Side-chain swaps in a nanobody against an acylphosphatase

The target is an acylphosphatase from Archaeoglobales: MRVEVYVEGVVQGVGFRYFTQRIAKEIGIKGFVKNLADGRVYIVADGDEEQLDKFLSYIKKGSRSSIVRRVEVREIEESEKFENFNIRF

The starting nanobody, numbered sequentially along its chain like the target: DVQLQASGGGSVQAGGSLRLSCVASQNLSNFNTLGWYRQVPGSQRERVALIIPSYIVYAGSVEGRFTISRDNAKNSIYLQMNNLKPEDSAVYYCRAANGNDYWGQGTQVTVSS

Here is the predicted structure of the unmutated complex.
């Protein structure tokens, strides 16, 4: 299952993308994370339902320096195969 | 032993609304995943909406139009479907999972233009 995730809050410039990558690698989530120009963080996450549940629970908590106010999740079709979890700029 | 009974399907004109219901034979708290899926003959069953402990996810084609919900007191899962389109015509199946998968028998939704 592949989802796209929009994270709103104090989530840029606070180590949130590195936190996201670390958690994704620990759980086995594939995909990427990037900052958006509007101040949100965008994630594409590929995993099974259990992996995604655990991953998104960490995303909702956020890193120590972040404040996560809203998380929007939508399933998307698989069009690109991911072998790892990268930070995209 | 888990049984799921889906209901609420029917025929409606495009732009209309339907509410699907699915009653479980056990407390919904016994499951980690609750959902609605749909299938058109000759196609694979596709996810429409899921409730899992951390989030609710929708297929992109139904986001903003469909709402999944639950009522633990009634052991029931709902799918509120608004602004229906002919492309939404399918058999809708509810799902509950806790390491095992359990499926309702389906309810037909037909949307005419």
């Amino acid at each position: 299952m592949r989802v796209e995730v929009y994270v709103e809050g104090v989530v840029q410039g606070v180590g949130f993308r590195y936190f996201t990558q670390r958690i994704a690698k620990e759980i086995g989530i594939k995909g990427f994370v990037k900052n958006l120009a509007d101040g949100r963080v965008y994630i594409v996450a590929d995993g099974d339902e259990e992996q995604l549940d655990k991953f998104l629970s960490y995303i909702k908590k956020g890193s120590r320096s972040s404040i996560v106010r809203r998380v929007e999740v939508r399933e998307i079709e698989e069009s690109e195969k991911f072998e790892n979890f990268n930070i995209r700029f | 032993d888990v049984q799921l009974q889906a209901s609420g399907g029917g025929s409606v004109q495009a732009g209309g609304s339907l509410r699907l219901s699915c009653v479980a034979s056990q407390n919904l708290s016994n499951f980690n995943t609750l959902g609605w899926y749909r299938q058109v003959p000759g196609s694979q069953r596709e996810r429409v909406a899921l409730i899992i402990p951390s989030y609710i996810v929708y297929a992109g084609s139904v986001e903003g139009r469909f709402t999944i919900s639950r009522d633990n007191a009634k052991n029931s899962i709902y799918l509120q479907m608004n602004n229906l389109k002919p492309e939404d015509s399918a058999v809708y199946y509810c799902r509950a999972a806790n390491g095992n998968d359990y499926w309702g028998q389906g309810t037909q939704v037909t949307v005419s233009s």

All structures and binding effects here are computed predictions, not measurements.

What does Y58K do to the binder's Tyr58, a CDR2 residue whose backbone hydrogen-bonds to the backbone of the target's Glu75? The design ranks worse, with no reliable pose, so the starting sequence remains the running best. Lysine could offer the same backbone bond, and the contacts leave the loss unexplained.

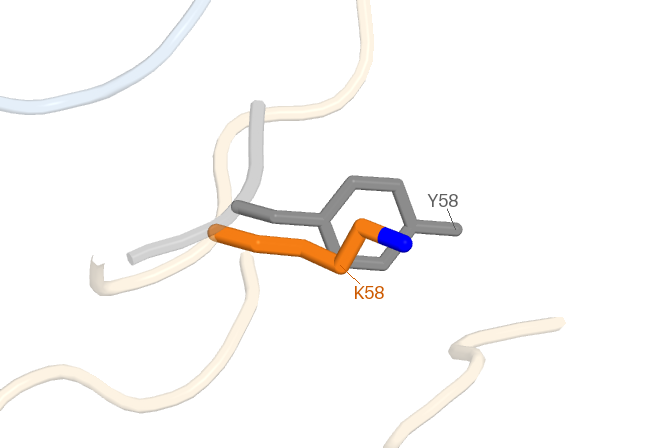
Y58K is shown with no target residue close enough to draw; close-ups use gray for the old side chain, orange for the new and blue for the target. In every panel, a dashed line is a polar contact in that particular model; the text goes by what most predictions agree on, which may be fewer bonds.

In CDR3, Arg95 forms a salt bridge with the target's Glu49. Can histidine take its place, in R95H? Predicted binding is reduced, the pose becomes uncertain, and arginine stays. Shorter and mostly uncharged, histidine is probably a poor partner for the glutamate.

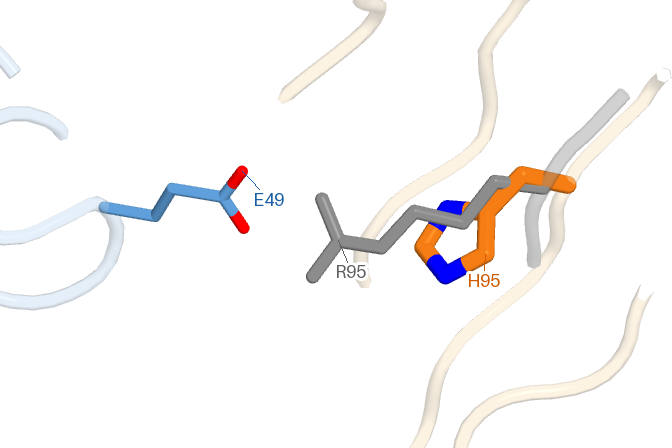
R95H is shown with the target's Glu49.

Tyr55 in CDR2 rests against the target's Leu52, Leu56 and Val73. What happens when Y55F removes its hydroxyl? This ranks better and becomes the running best. The ring still meets Leu56 and Val73, though not Leu52 in this model. A wholly nonpolar ring plausibly suits this greasy patch between helix and strand.

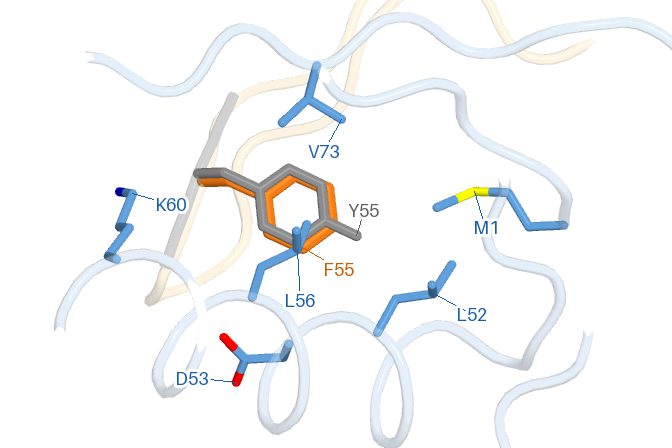
Y55F is shown with the target's Met1, Leu52, Asp53, Leu56, Lys60 and Val73.

Can a neutral amide, through R95N, stand in for Arg95's salt bridge to the target's Glu49? The design ranks far worse and is set aside. No dependable pose emerges, likely because asparagine has neither arginine's charge nor its reach.

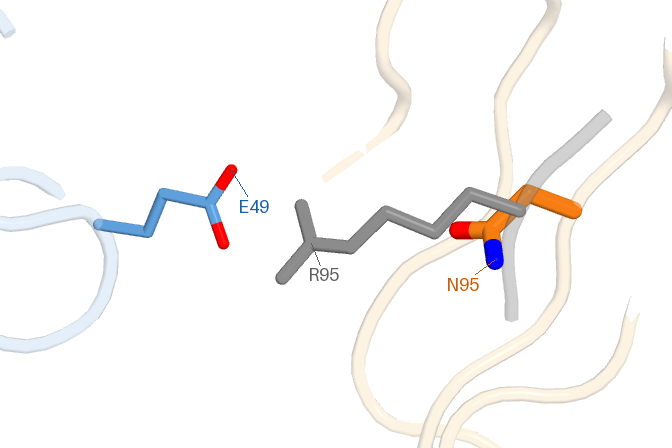
R95N is shown with the target's Glu49.

The next round pairs L50R with Y58I, both in CDR2. Leu50 lies against the target's Met1 and Glu49, while Tyr58 makes its backbone bond to Glu75. How does the pair fare? Predicted binding is sharply reduced, and neither swap is kept. With two changes and no trustworthy pose, the blame cannot be divided.

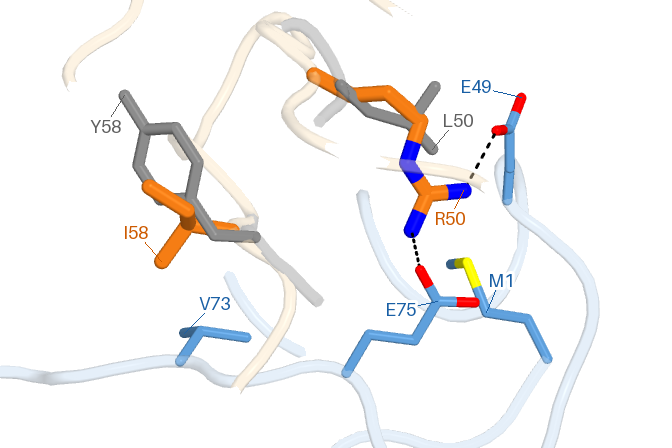
L50R and Y58I are shown with the target's Met1, Glu49, Val73 and Glu75.

Ser54 in CDR2 hydrogen-bonds to the target's Asp53, reaches Lys60 through its backbone and touches Ser57; nearby Ile56 only grazes the target's Val73. What follows from S54T with I56P? The pair ranks far worse and is dropped, its placement on the target unresolved. Threonine adds a branch and proline restricts the backbone, so either could disturb the loop.

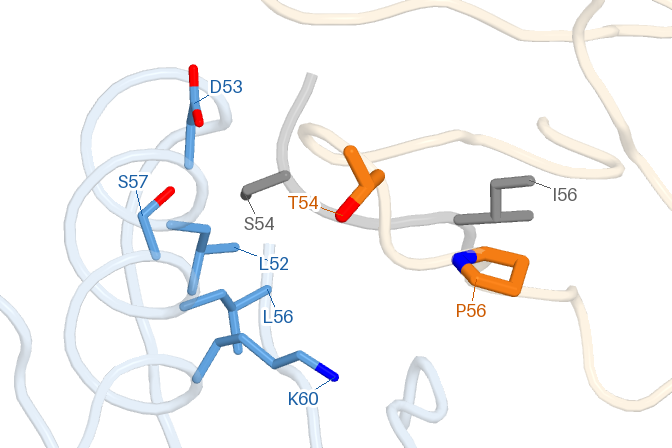
S54T and I56P are shown with the target's Leu52, Asp53, Leu56, Ser57 and Lys60.

What if V57F enlarges CDR2's Val57, which sits against the target's Glu75, while R95N replaces the arginine paired with Glu49? Predicted binding is greatly reduced, the pose is unreliable, and both are discarded. R95N was very costly alone, so this says little about the phenylalanine.

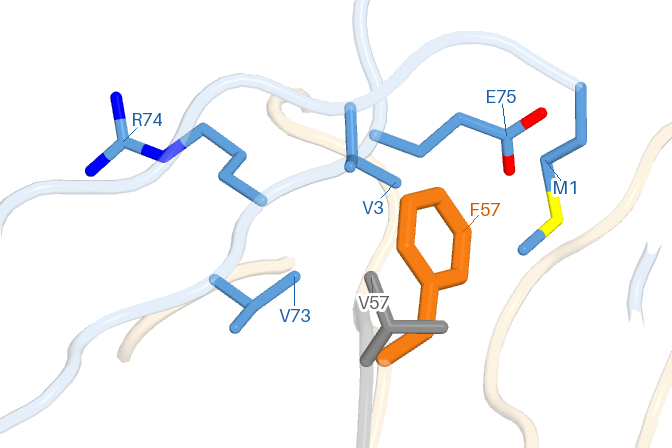
V57F, laid onto the earlier design's pose, is shown with the target's Met1, Val3, Val73, Arg74 and Glu75.

Phe55 now nestles against the target's Leu56 and Val73. How does an acid do there, in F55D? It ranks far worse, without a credible pose, and phenylalanine stays. Aspartate probably fails to cover the nonpolar patch, and it would bring a negative charge near the target's Asp53.

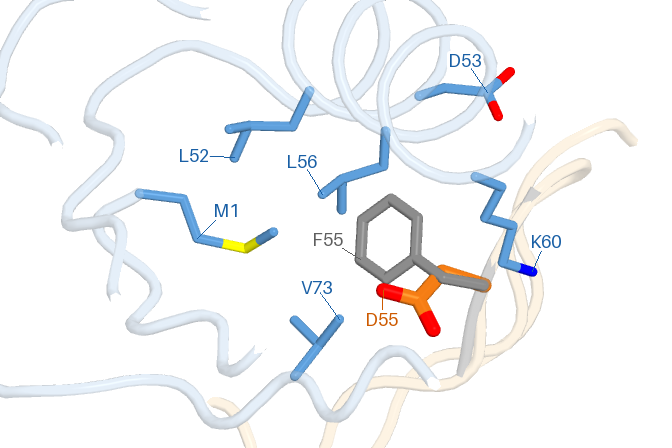
F55D, laid onto the earlier design's pose, is shown with the target's Met1, Leu52, Asp53, Leu56, Lys60 and Val73.

The binder's Pro53, in CDR2, leans on the target's Asp53, and Phe55 on Leu56 and Val73. What do two tyrosines, P53Y and F55Y, bring? A large reduction in predicted binding rules the pair out, and no firm pose is found. Since the starting design accommodated Tyr55, suspicion falls on replacing the compact proline, though that swap is not tested alone.

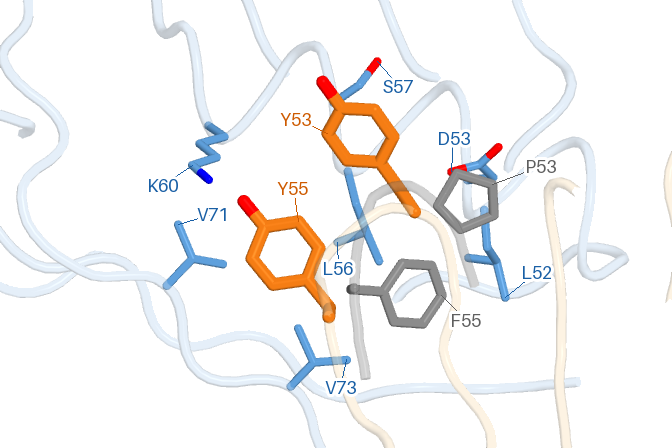
P53Y and F55Y are shown with the target's Leu52, Asp53, Leu56, Ser57, Lys60, Val71 and Val73.

What about P53K, which puts a positive charge where Pro53 touches the target's Asp53? It ranks worse, so proline remains. The lysine does form a salt bridge with Asp53, but the binder's Ser54 loses some hydrogen bonding to that residue, and Leu50 loses contact with the target's Glu49. Proline may be holding the loop in a shape worth more than the new charge pair.

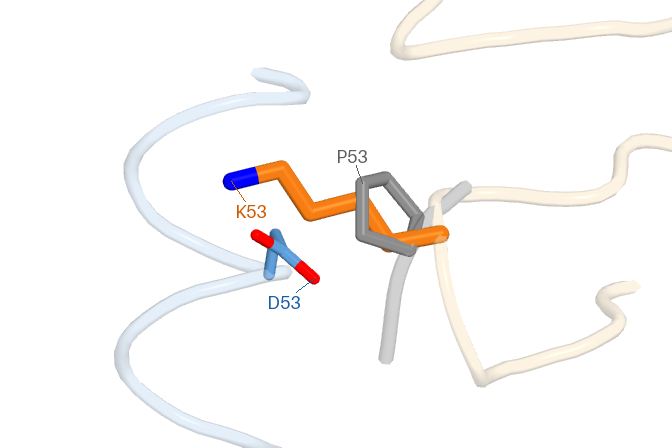
P53K is shown with the target's Asp53.

R95K keeps the positive charge with which Arg95 meets the target's Glu49. Is that enough? Predicted binding is reduced and the pose is in doubt, leaving the running best as it was. Arginine's longer reach and flat, hydrogen-bonding tip apparently matter along with its charge.

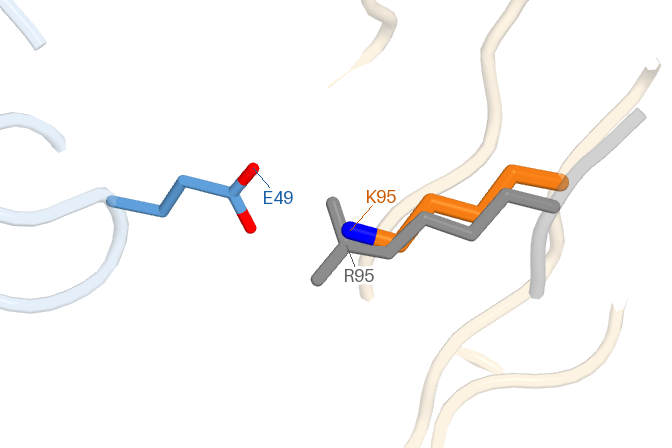
R95K is shown with the target's Glu49.

Ile52 in CDR2 presses on the target's Asp53. What comes of trimming it with I52A? Predicted binding is improved, and the swap joins Y55F in the running best. Alanine only brushes Asp53, while Leu50's contact with the target's Met1 and Tyr58's backbone bond to Glu75 both disappear. These losses do not explain the gain; perhaps less nonpolar bulk beside an acid lets the loop settle more comfortably.

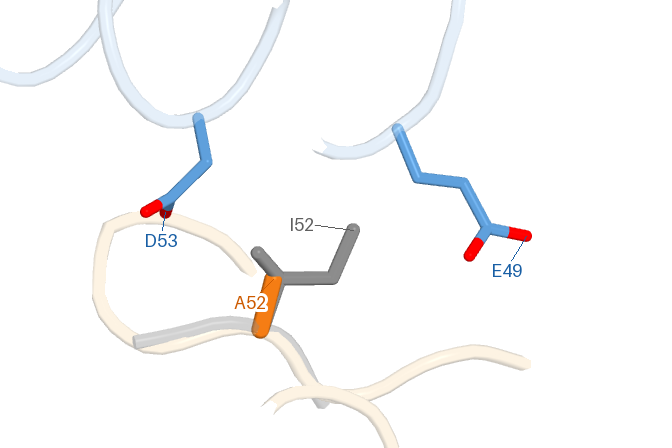
I52A is shown with the target's Glu49 and Asp53.

Over in CDR1, Thr33 scarcely reaches the target's Glu49. Does T33I make a difference? Predicted binding is essentially unchanged, and the swap is not adopted in this round. Isoleucine does pack against Glu49, but that added contact with a charged residue seems to be worth little by itself.

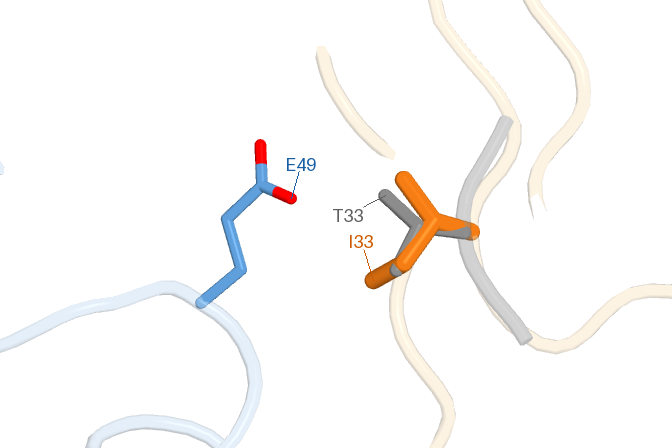
T33I is shown with the target's Glu49.

Now T33I, again replacing the threonine at the edge of the target's Glu49, comes with S54A. Ser54 hydrogen-bonds to the target's Asp53 and Lys60 and lies along Asp53, Leu56 and Ser57. How do they do together? The pair ranks better, and both enter the running best. Ile33 packs against Glu49, while Ala54 gives up the hydroxyl's bonds but retains the backbone bonds and the packing. Because T33I alone was neutral, the gain points to S54A, at least alongside Ile33. A small side chain may simply fit best against this helix.

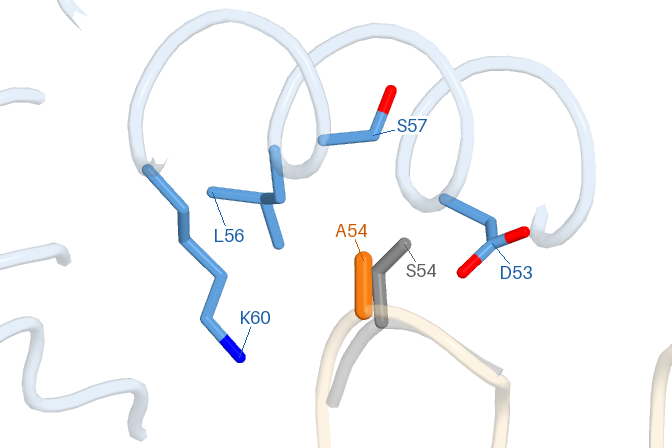
S54A is shown with the target's Asp53, Leu56, Ser57 and Lys60.

Ala54 lies on the target's Asp53, Leu56 and Ser57, with backbone bonds to Asp53 and Lys60. What if A54T brings a hydroxyl back? The design ranks worse, and alanine is retained. Threonine restores side-chain hydrogen bonding to Asp53, yet the binder's Ala52 stops packing against that residue. The extra bulk may nudge the loop, costing more than the bonds repay.

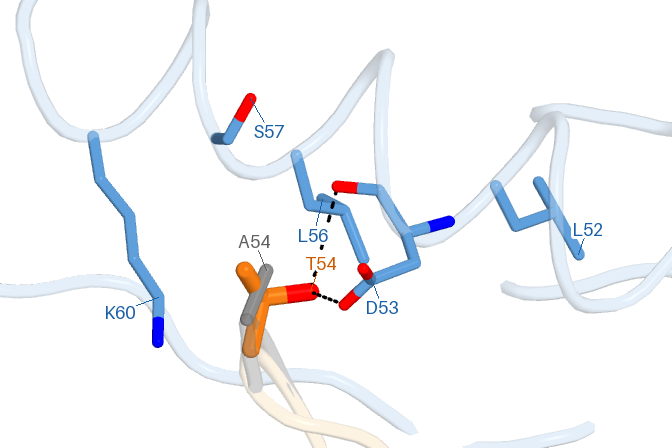
A54T is shown with the target's Leu52, Asp53, Leu56, Ser57 and Lys60.

How does A54H, putting a ring where Ala54 meets that same helix, combine with R95N at the salt bridge to the target's Glu49? Predicted binding is heavily reduced, with no convincing pose, and neither swap survives. Histidine might crowd the helix, but R95N could account for the result by itself.

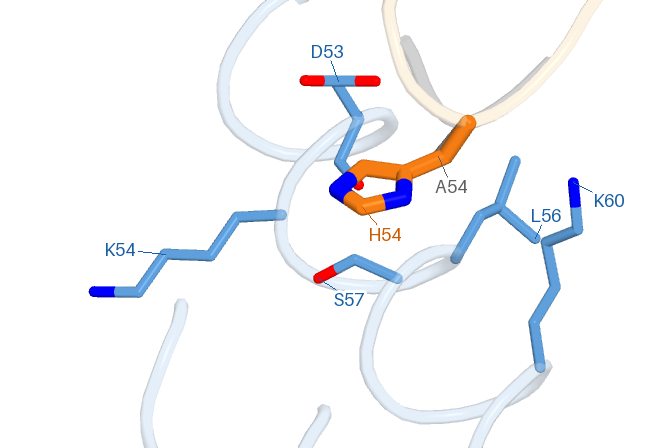
A54H, laid onto the earlier design's pose, is shown with the target's Asp53, Lys54, Leu56, Ser57 and Lys60.

Could nonpolar packing, through R95I, replace Arg95's charge pair with the target's Glu49? This ranks far worse, gives no settled pose and is rejected. Isoleucine offers the glutamate neither charge nor hydrogen bonds, which likely explains why it trails arginine.

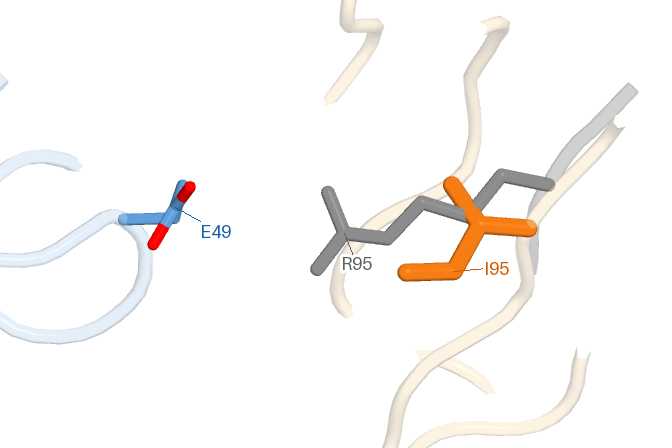
R95I is shown with the target's Glu49.

Asn98 in CDR3 makes only glancing contact with the target's Glu50. What does N98R do there? Predicted binding is improved, and the swap is carried into the running best. Arginine also just skims Glu50, with no salt bridge, so direct contacts do not explain the gain. Longer-range attraction to the target's acidic Glu49, Glu50 and Asp53 is one possibility.

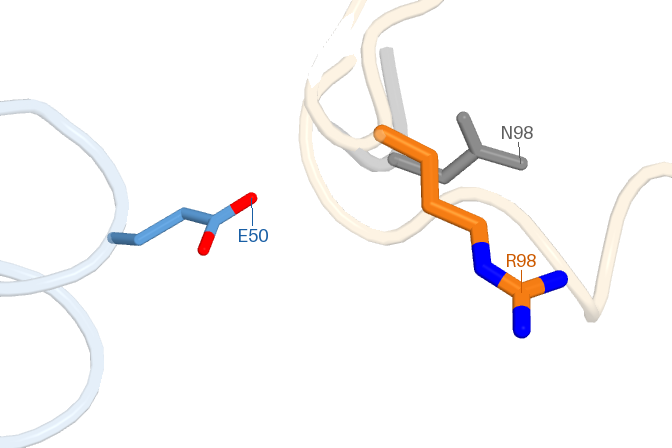
N98R is shown with the target's Glu50.

The best design overall carries T33I, I52A, S54A, Y55F and N98R. It ranks far better than the start and has a confidently predicted interface: DVQLQASGGGSVQAGGSLRLSCVASQNLSNFNILGWYRQVPGSQRERVALIAPAFIVYAGSVEGRFTISRDNAKNSIYLQMNNLKPEDSAVYYCRAARGNDYWGQGTQVTVSS

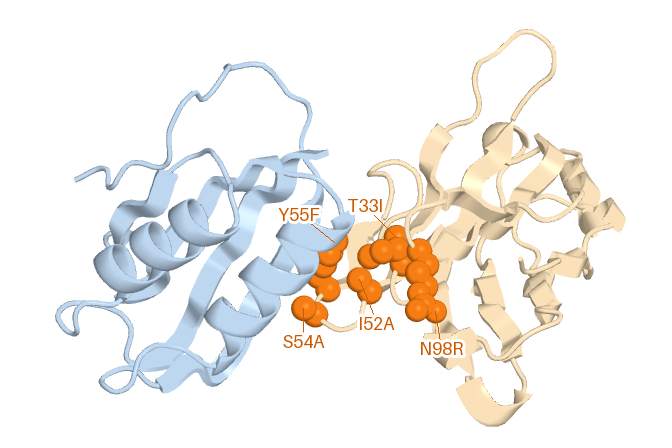
The whole final complex is shown with the target pale blue, the binder pale orange and side chains that differ from the start as orange spheres.

So what does this target want from a binder? The predictions favor a nonpolar aromatic ring at binder position 55, where phenylalanine ends up touching the target's Met1, Leu52, Asp53, Leu56 and Val73. Before that ring they favor compact residues, Ala52, Pro53 and Ala54, against the helix bearing the target's Asp53, with the backbone at 54 bonding to Asp53 and Lys60. The binder's Val57 covers the neighboring strands, and Leu50 and Ile33 rest on the target's Glu49.

Around this core, the predictions favor arginine at 95, paired with the target's Glu49, and another at 98 near Glu50. The framework adds salt bridges, untested by any swap, from Arg47 to the target's Glu49 and Glu75 and from Glu63 to its Arg74. The computed results argue against replacing Arg95, even with lysine, and against an acid at 55, lysine at 58 or added bulk at 52 through 54. A new hydrogen bond or salt bridge appears to be a poor trade when it disturbs the fit of CDR2.